Client: My target is LolD, the ATP-binding protein of the bacterial lipoprotein-releasing system. Its mostly helical site mixes greasy side chains with charged ones. How can a nanobody cover the first without leaving the second short of polar partners?

The target sequence: MITIKGVKKNYGNTSVLKGIDATISKGDFITLVGASGAGKSTLLHLIAGLDTSTDGSIKFNGISLEDMTKSDLNTFRNSHVGLVFQFHNLLPELTALENTTLPKWIGGSMDDQAKARALELLELLGIADRADHLPSELSGGEQQRVALARALMNEPEILLADEPTGNLDSANAQAVHELLINLNEKFGQTIVVVTHNEALASLGNRHWKMTDGSLLQS

The starting nanobody: QLQLQESGPGLVKPSETLSLTCTVSGGSTNFRWIILGWIRQPPGKGLEWIGHIYGGENTYYNPSLENRVTISVDTSKNQFSLKLSSVTAADTAVYYCARAGIVSDDFDHRGQGTLVTVSS

Predicted structure:
């Protein structure tokens, strides 16, 4: 699915990624751990097409992200990548249902089926009763479930999560961990998770560790 | 709001294949984010899980039935099906199609049920 070859990333004089080689296969559940500032989020953002490498290549199904135009990268992110962050970034003016449909709206494919699909996702994730609520009316755990529904809306080939439970109490974090493992086990969703949470880091079939811009795989 | 309706023959001869269809309405046209299942209740007994299909693709069957059961989806018709081969009188039951959540296997969202009698 994804091939990462010799990937480096610098910000001015600071070398953050020092040559990353890795592969991501369909159906993988990868946990990425390491010290703060080791380059974990930087690597995740490069894979997501949110930033560009200084050197090396990232290929998605054989196509280099580095060779894509800005327009092609926007299509790549919208169509193939689901993103979940520590802070949900829901639009405060939109309901849970409206937030969930946002990727269809942005991609220009909003139709009658998109609303039905969003409701099915909210039902799958156990929050359909909150579909018409604004983010201010939702708990932090409910907001993360809506963010997860939004990330899944376009049926992404890969779900990328950056500290998805880092702002949640332990009960809500455990609930989100269960959603992620079940998405992988039941639906075959490819997942890469950056986390320092030990329970979440122990999940999945592949475990990556980042140390000072270098990746160790097991 | 998904609506589920079972259909199929109410009488099946021993050794033949029981074939049921569940028509799904009020949802999207591709079952990607839907978990569907078949359950049954033999006369005077509790509910028995037959199997699930996740996202229209991945099937999991009750181990006691797995060599006789097939669950499939036809997205073009918004239908999913149960086939149970080599039936006996023990397969007489009310059959339900149902929807499940990703972490919960409750069957509260199910059709009306259809009685299938296996009789020679």
């Amino acid at each position: 699915m994804i091939t990462i070859k010799g990937v480096k990333k610098n910000y001015g004089n600071t070398s953050v990624l020092k040559g990353i080689d890795a592969t991501i296969s369909k159906g993988d559940f990868i946990t990425l751990v390491g010290a703060s500032g080791a380059g974990k989020s930087t690597l995740l953002h490069l894979i997501a097409g949110l930033d560009t490498s200084t050197d090396g290549s990232i290929k998605f199904n054989g196509i280099s992200l580095e060779d894509m135009t800005k327009s092609d990268l926007n299509t790549f992110r919208n169509s193939h990548v689901g993103l979940v962050f520590q802070f949900h970034n829901l639009l405060p003016e939109l309901t849970a249902l409206e937030n969930t449909t946002l990727p269809k709206w942005i991609g220009g494919s909003m139709d009658d089926q998109a609303k039905a699909r969003a409701l099915e996702l909210l039902e799958l994730l156990g929050i359909a009763d909150r579909a018409d609520h604004l983010p201010s009316e939702l708990s932090g755990g409910e907001q993360q479930r809506v963010a997860l529904a939004r990330a899944l809306m376009n049926e992404p080939e890969i779900l990328l999560a950056d500290e998805p439970t880092g702002n949640l109490d332990s009960a809500n974090a455990q609930a989100v961990h269960e959603l992620l493992i079940n998405l992988n086990e039941k639906f075959g969703q490819t997942i890469v998770v950056v986390t320092h949470n030990e329970a979440l880091a122990s999940l999945g079939n592949r475990h990556w560790k980042m140390t000072d811009g270098s990746l160790l795989q097991s | 709001q998904l609506q589920l309706q079972e259909s199929g023959p109410g009488l099946v001869k021993p050794s033949e294949t029981l074939s049921l269809t569940c028509t799904v309405s009020g949802g999207s046209t591709n079952f990607r984010w839907i978990i569907l299942g078949w359950i049954r209740q033999p006369p005077g007994k509790g509910l028995e899980w037959i199997g699930h299909i996740y996202g229209g693709e991945n099937t999991y069957y009750n181990p006691s039935l797995e060599n006789r059961v097939t669950i499939s989806v036809d997205t073009s018709k918004n239908q999913f099906s149960l086939k149970l081969s080599s039936v006996t009188a023990a397969d007489t039951a009310v059959y339900y199609c149902a929807r499940a959540g990703i972490v919960s296997d409750d069957f509260d969202h199910r059709g009306q049920g259809t009685l299938v009698t296996v009789s020679s």

Consultant: Every structure and effect here is computed, with no binding measured. Numbering runs sequentially along each chain, not by an antibody scheme. Of the residues we discuss, those up to 105 are the binder's and those from 113 onward the target's. Each design is compared with its parent, the best so far.

Client: In CDR1, I34 rests against the target's E120. What does I34L do?

Consultant: It is predicted to bind much worse, with no reliable pose. Leucine branches farther from the backbone than isoleucine, a shape that may fit poorly here.

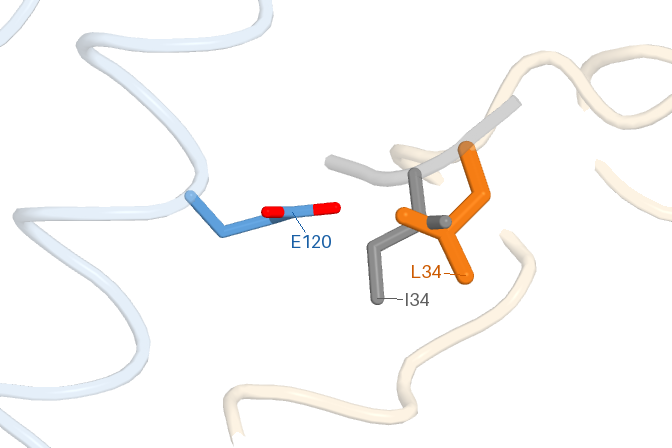
I34L beside target E120, with the old side chain gray, the new one orange and the target blue. Each close-up shows one of several predicted models, with close polar atoms joined by dashes; a bond that most other predictions lack is treated as absent in the text.

Client: W33 contacts R117, L121, L124, L152, E155 and F187 and hydrogen-bonds to L152's backbone. R99 forms a salt bridge with E123. How about W33S+R99Y?

Consultant: A much weaker binder is expected, and its placement is uncertain. Losing a large ring, a charge pair or both could be responsible.

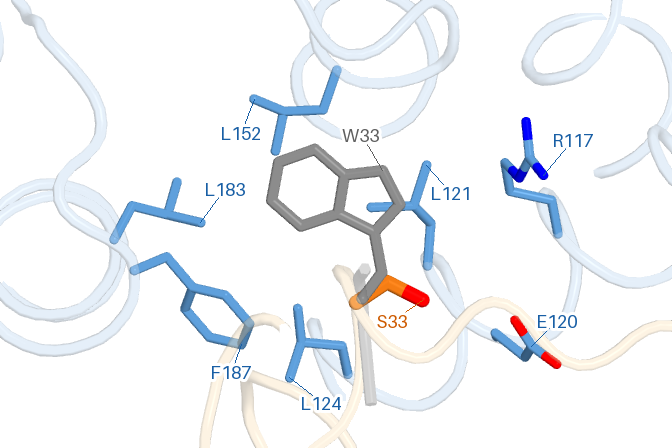
W33S overlaid on the parent's pose, near target L121, L124, L152 and F187.

Client: And I34V, at the position touching E120?

Consultant: Predicted binding is about the same, so the parent stays. V34 still meets E120, but the pose shifts, bringing F31 onto the target as S28 and T29 lose contacts. Valine shares isoleucine's early branch, which may explain the tolerance.

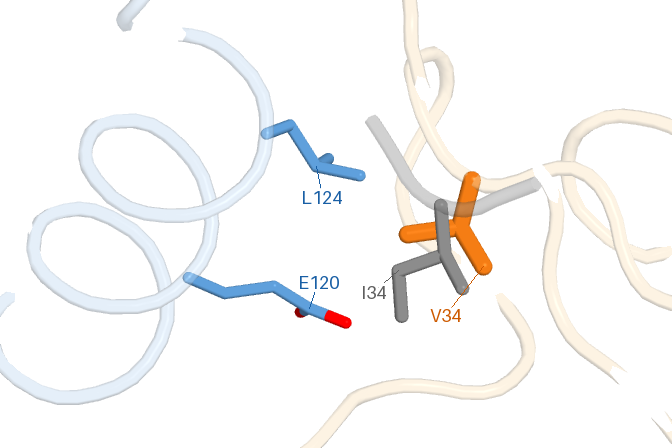
I34V with target E120 and L124.

Client: W33F+I34S alters both the ring among the leucines and that E120 contact. What happens?

Consultant: This design is predicted to bind worse. F33 still lies among hydrophobic residues but cannot hydrogen-bond to L152, while S34 leaves E120 and only grazes F187. Either loss might matter.

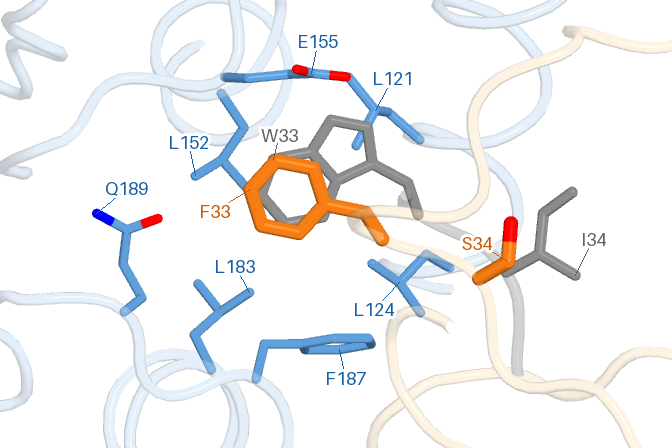
W33F+I34S near target L121, L124, L152 and F187.

Client: In CDR3, G101 hardly reaches L124. What about G101T?

Consultant: It is expected to be a stronger binder and becomes the parent. T101 settles against L124. F31 also gains R117, L121 and E155, while S28 and T29 give up contacts, so the benefit could come from local packing or from CDR1 rearranging.

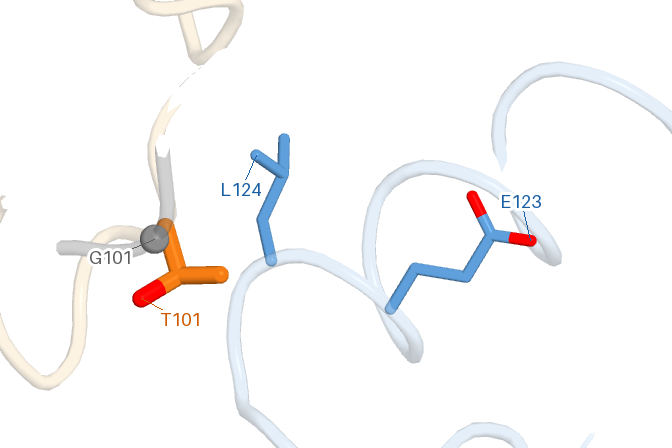
G101T beside target E123 and L124.

Client: Now S28 hydrogen-bonds to E120, N30 to R117 and W33 to L152's backbone. How does S28N+N30W+W33Y fare?

Consultant: The prediction is worse binding. N28 lies against Q113 and R117, W30 finds no steady partner, and Y33 hydrogen-bonds to Q189 instead. Giving up the original hydrogen bonds plausibly hurts, though no change is isolated.

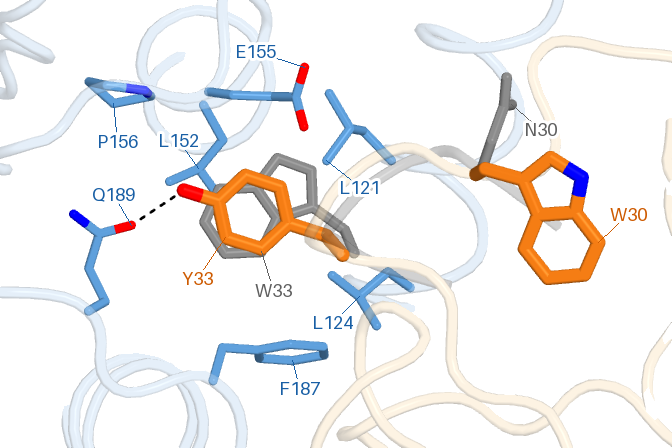
W33Y and N30W near target L121, L152, E155 and Q189.

Client: CDR2's Y60 touches K186 and hydrogen-bonds to E185's backbone. With W33 at L152 and T101 on L124, what does W33Y+Y60K+T101R give?

Consultant: It is predicted to bind better, and all three changes carry forward. Y33 keeps the L152 hydrogen bond, and S28 and T29 regain packing as F31 withdraws. Neither K60 nor R101 has a steady target contact, so the contacts do not clearly explain the gain.

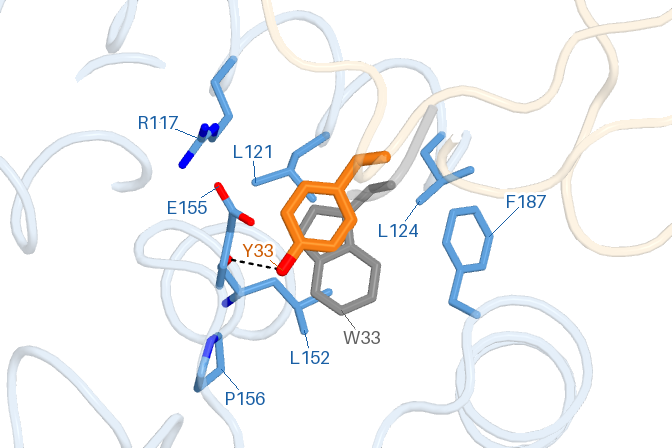
W33Y among target R117, L121, L124, L152 and E155.

Client: S28 hydrogen-bonds to E120, while I35 and I102 both lean on L124 and F187. What of S28P+I35L+I102T?

Consultant: This is expected to be a far weaker binder, and no dependable pose emerges. Proline lacks serine's hydroxyl and backbone NH, leucine reshapes one hydrophobic contact, and threonine makes another more polar. Any could contribute.

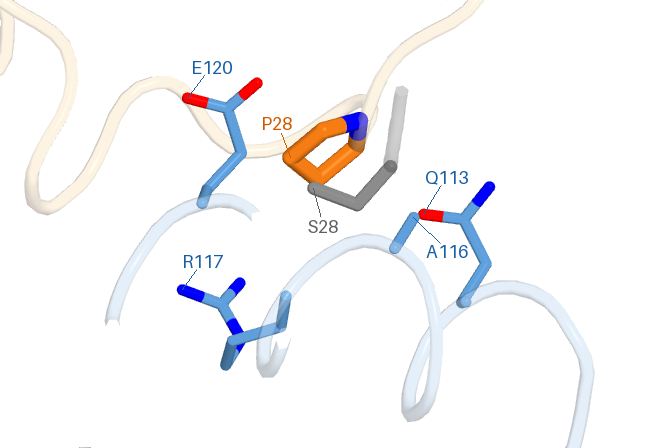
S28P with target Q113, A116, R117 and E120.

Client: T29 hydrogen-bonds to Q113, and Y33 sits against R117, E155 and the leucines. How does T29N+Y33W compare?

Consultant: Better binding is predicted, making this the parent. W33 keeps the L152 hydrogen bond and reaches F187, N30 gains packing against R117, and N29 only brushes Q113. The larger ring may cover the patch better, but the two changes cannot be separated.

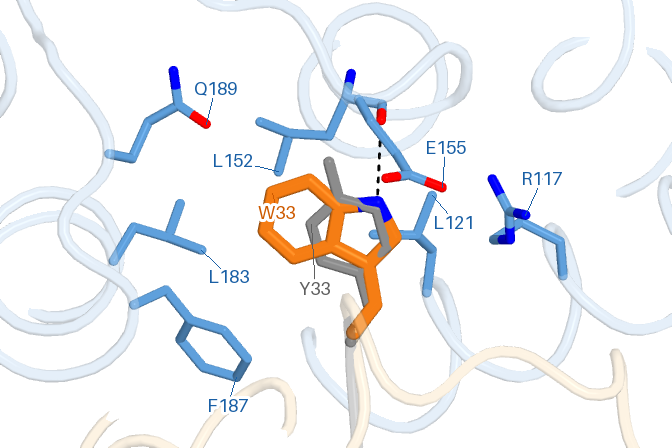
Y33W among target L121, L152, E155 and F187.

Client: W33 and I35 both contact L124 and F187. What if the tryptophan moves, as in W33V+I35W?

Consultant: That design is predicted to bind far worse and cannot be placed reliably. Valine probably leaves a gap at 33, while tryptophan may crowd 35.

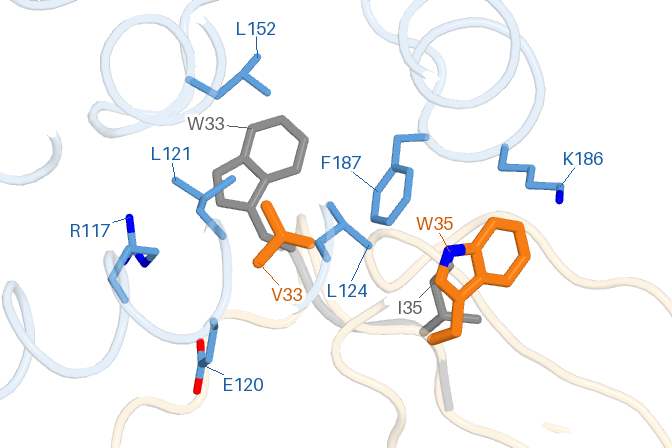
W33V+I35W overlaid on the parent's pose, near target L121, L124, L152 and F187.

Client: N30 touches R117 and hydrogen-bonds to E155, W33 bonds to L152, and A100 has no steady partner. What about N30K+W33Y+A100G?

Consultant: A much weaker binder is expected. K30 keeps R117 but loses the E155 bond, Y33 bonds to Q189 instead of L152, and G100 skims L124, which I35 loses. Lysine beside arginine may be repelled, and glycine may loosen CDR3.

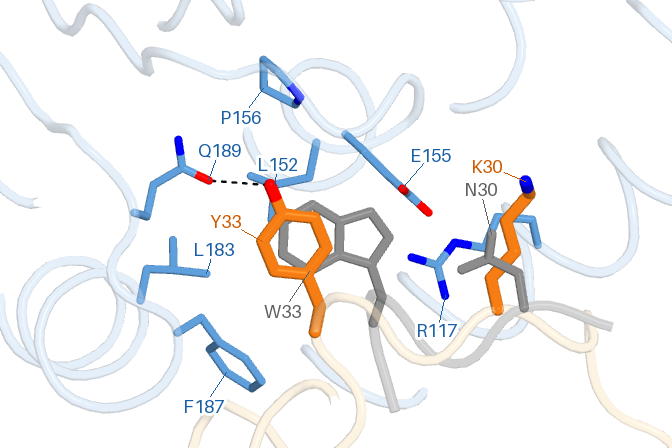
W33Y and N30K near target R117, L152, E155 and Q189.

Client: Like N30, R32 meets E155, and it also hydrogen-bonds to F187's backbone. G55 just grazes F187. How does N30Q+R32I+G55V do?

Consultant: Predicted binding is far worse, with no trustworthy pose. Isoleucine cannot replace arginine's polar tip, and the larger residues at 30 and 55 may not fit.

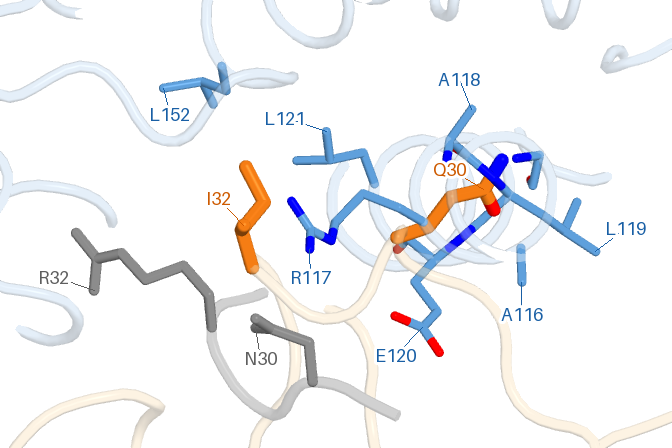
R32I and N30Q overlaid on the parent's pose, near target R117, E120, L121 and L152.

Client: S28 nestles against A116 and R117 and hydrogen-bonds to E120. What does S28F do alone?

Consultant: It is expected to be a weaker binder. F28 loses the E120 bonds and scarcely reaches A116 and R117, suggesting that this spot suits a small polar side chain.

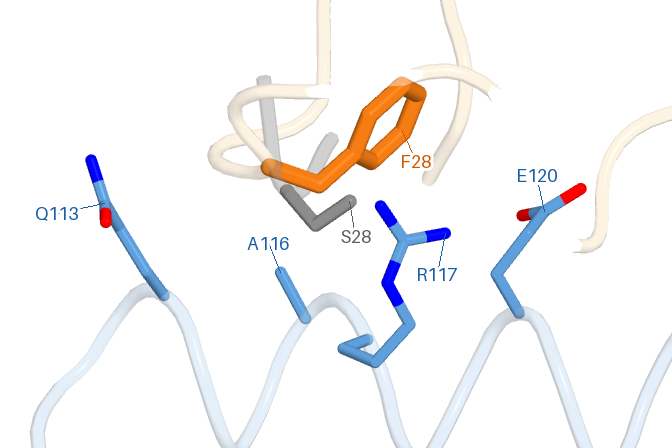
S28F with target Q113, A116, R117 and E120.

Client: Y54 lies against K186, and I102 against L124, N182, L183 and F187. And Y54E+I102F?

Consultant: The pair is predicted to bind worse, even though E54 forms a salt bridge with K186 and F102 extends to L125 and L179. Losses elsewhere may outweigh those gains: W33 leaves L124, V103 leaves E178, and N58 loses its bond to K186's backbone.

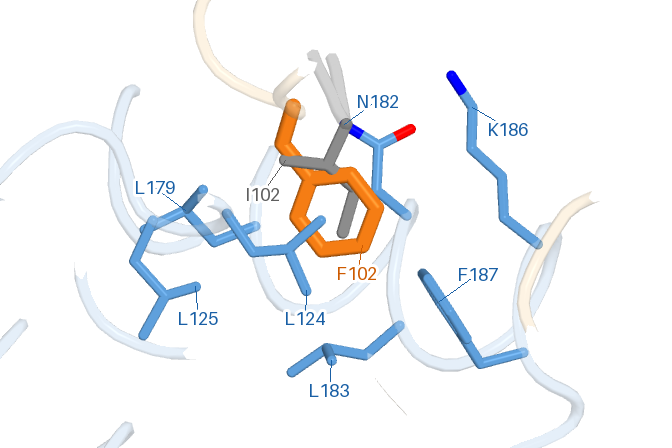
I102F among target L124, L125, L179, L183 and F187.

Client: V103 touches E178, and its backbone hydrogen-bonds to K186. What about V103G?

Consultant: A weaker binder is expected. G103 loses both interactions and only brushes N182 and K186. Valine probably supplies packing and steadies the loop.

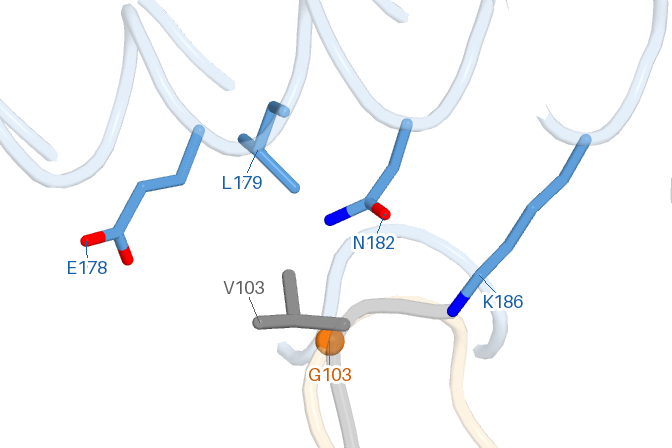
V103G with target E178, L179, N182 and K186.

Client: R32 contacts E155 and F187's backbone, with G55 close to F187. How does R32K+G55A fare?

Consultant: It is predicted to bind much worse. K32 keeps E155 but loses the hydrogen bond to F187, A55 presses against F187, and V103 loses its K186 bond. Lysine may be a poor substitute for arginine's branched tip, or the added methyl may displace the loops.

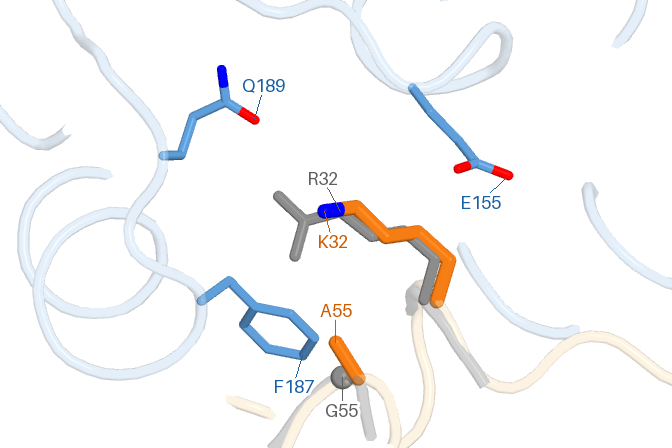
R32K+G55A near target E155, F187 and Q189.

Client: R99 pairs with E123, and I102 sits among L124, L183 and F187. What follows from R99Y+I102A?

Consultant: The design is expected to be a far weaker binder. Y99 has no lasting contact, and A102 hardly reaches E123 and L124. The lost salt bridge, the lost hydrophobic bulk or both probably account for it.

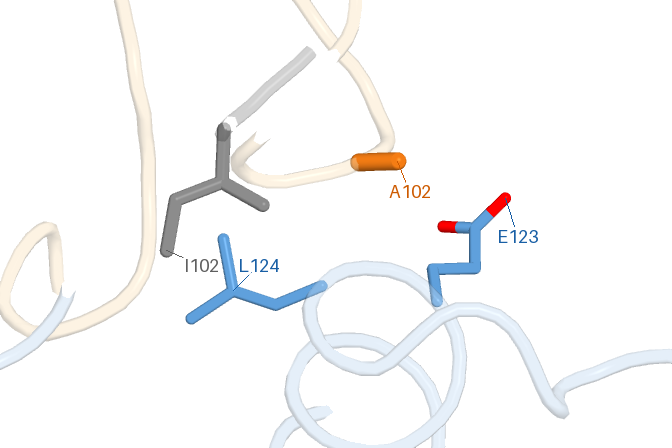
I102A near target E123 and L124, with the parent overlaid on the new pose.

Client: Which design ranks highest overall?

Consultant: The one carrying T29N+Y60K+G101R relative to the start, with tryptophan back at 33. It is predicted to bind far better than the start and has a confidently modelled interface. Those three residues make little direct contact, so their effect may be indirect.

Its sequence: QLQLQESGPGLVKPSETLSLTCTVSGGSNNFRWIILGWIRQPPGKGLEWIGHIYGGENTKYNPSLENRVTISVDTSKNQFSLKLSSVTAADTAVYYCARARIVSDDFDHRGQGTLVTVSS

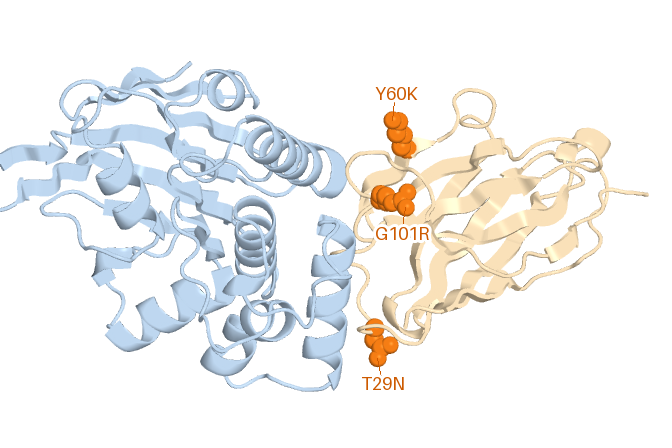
The final complex, with the target pale blue, the binder pale orange and the side chains that differ from the start as orange spheres.

Client: What does this target want from a binder?

Consultant: The predictions favor hydrophobic cover for the target's L121, L124, L152, L183 and F187. That comes from isoleucines at binder positions 35 and 102 and an aromatic residue at 33 that can hydrogen-bond to L152's backbone. The best design uses tryptophan, though tyrosine serves in one setting.

Around that core, they favor matched polar partners: S28 for the target's E120, N30 for E155, R32 for F187's backbone and R99 for E123. Y54, N58, the CDR3 backbone and a salt bridge from D105 engage the target's K186. Position 34 takes isoleucine or valine, and 103 prefers valine to glycine.

They disfavor leucine at 34 and a bulky ring at 28. Judging only from combined changes, they also argue against shrinking 33 or 102, replacing R32 or R99, and enlarging G55.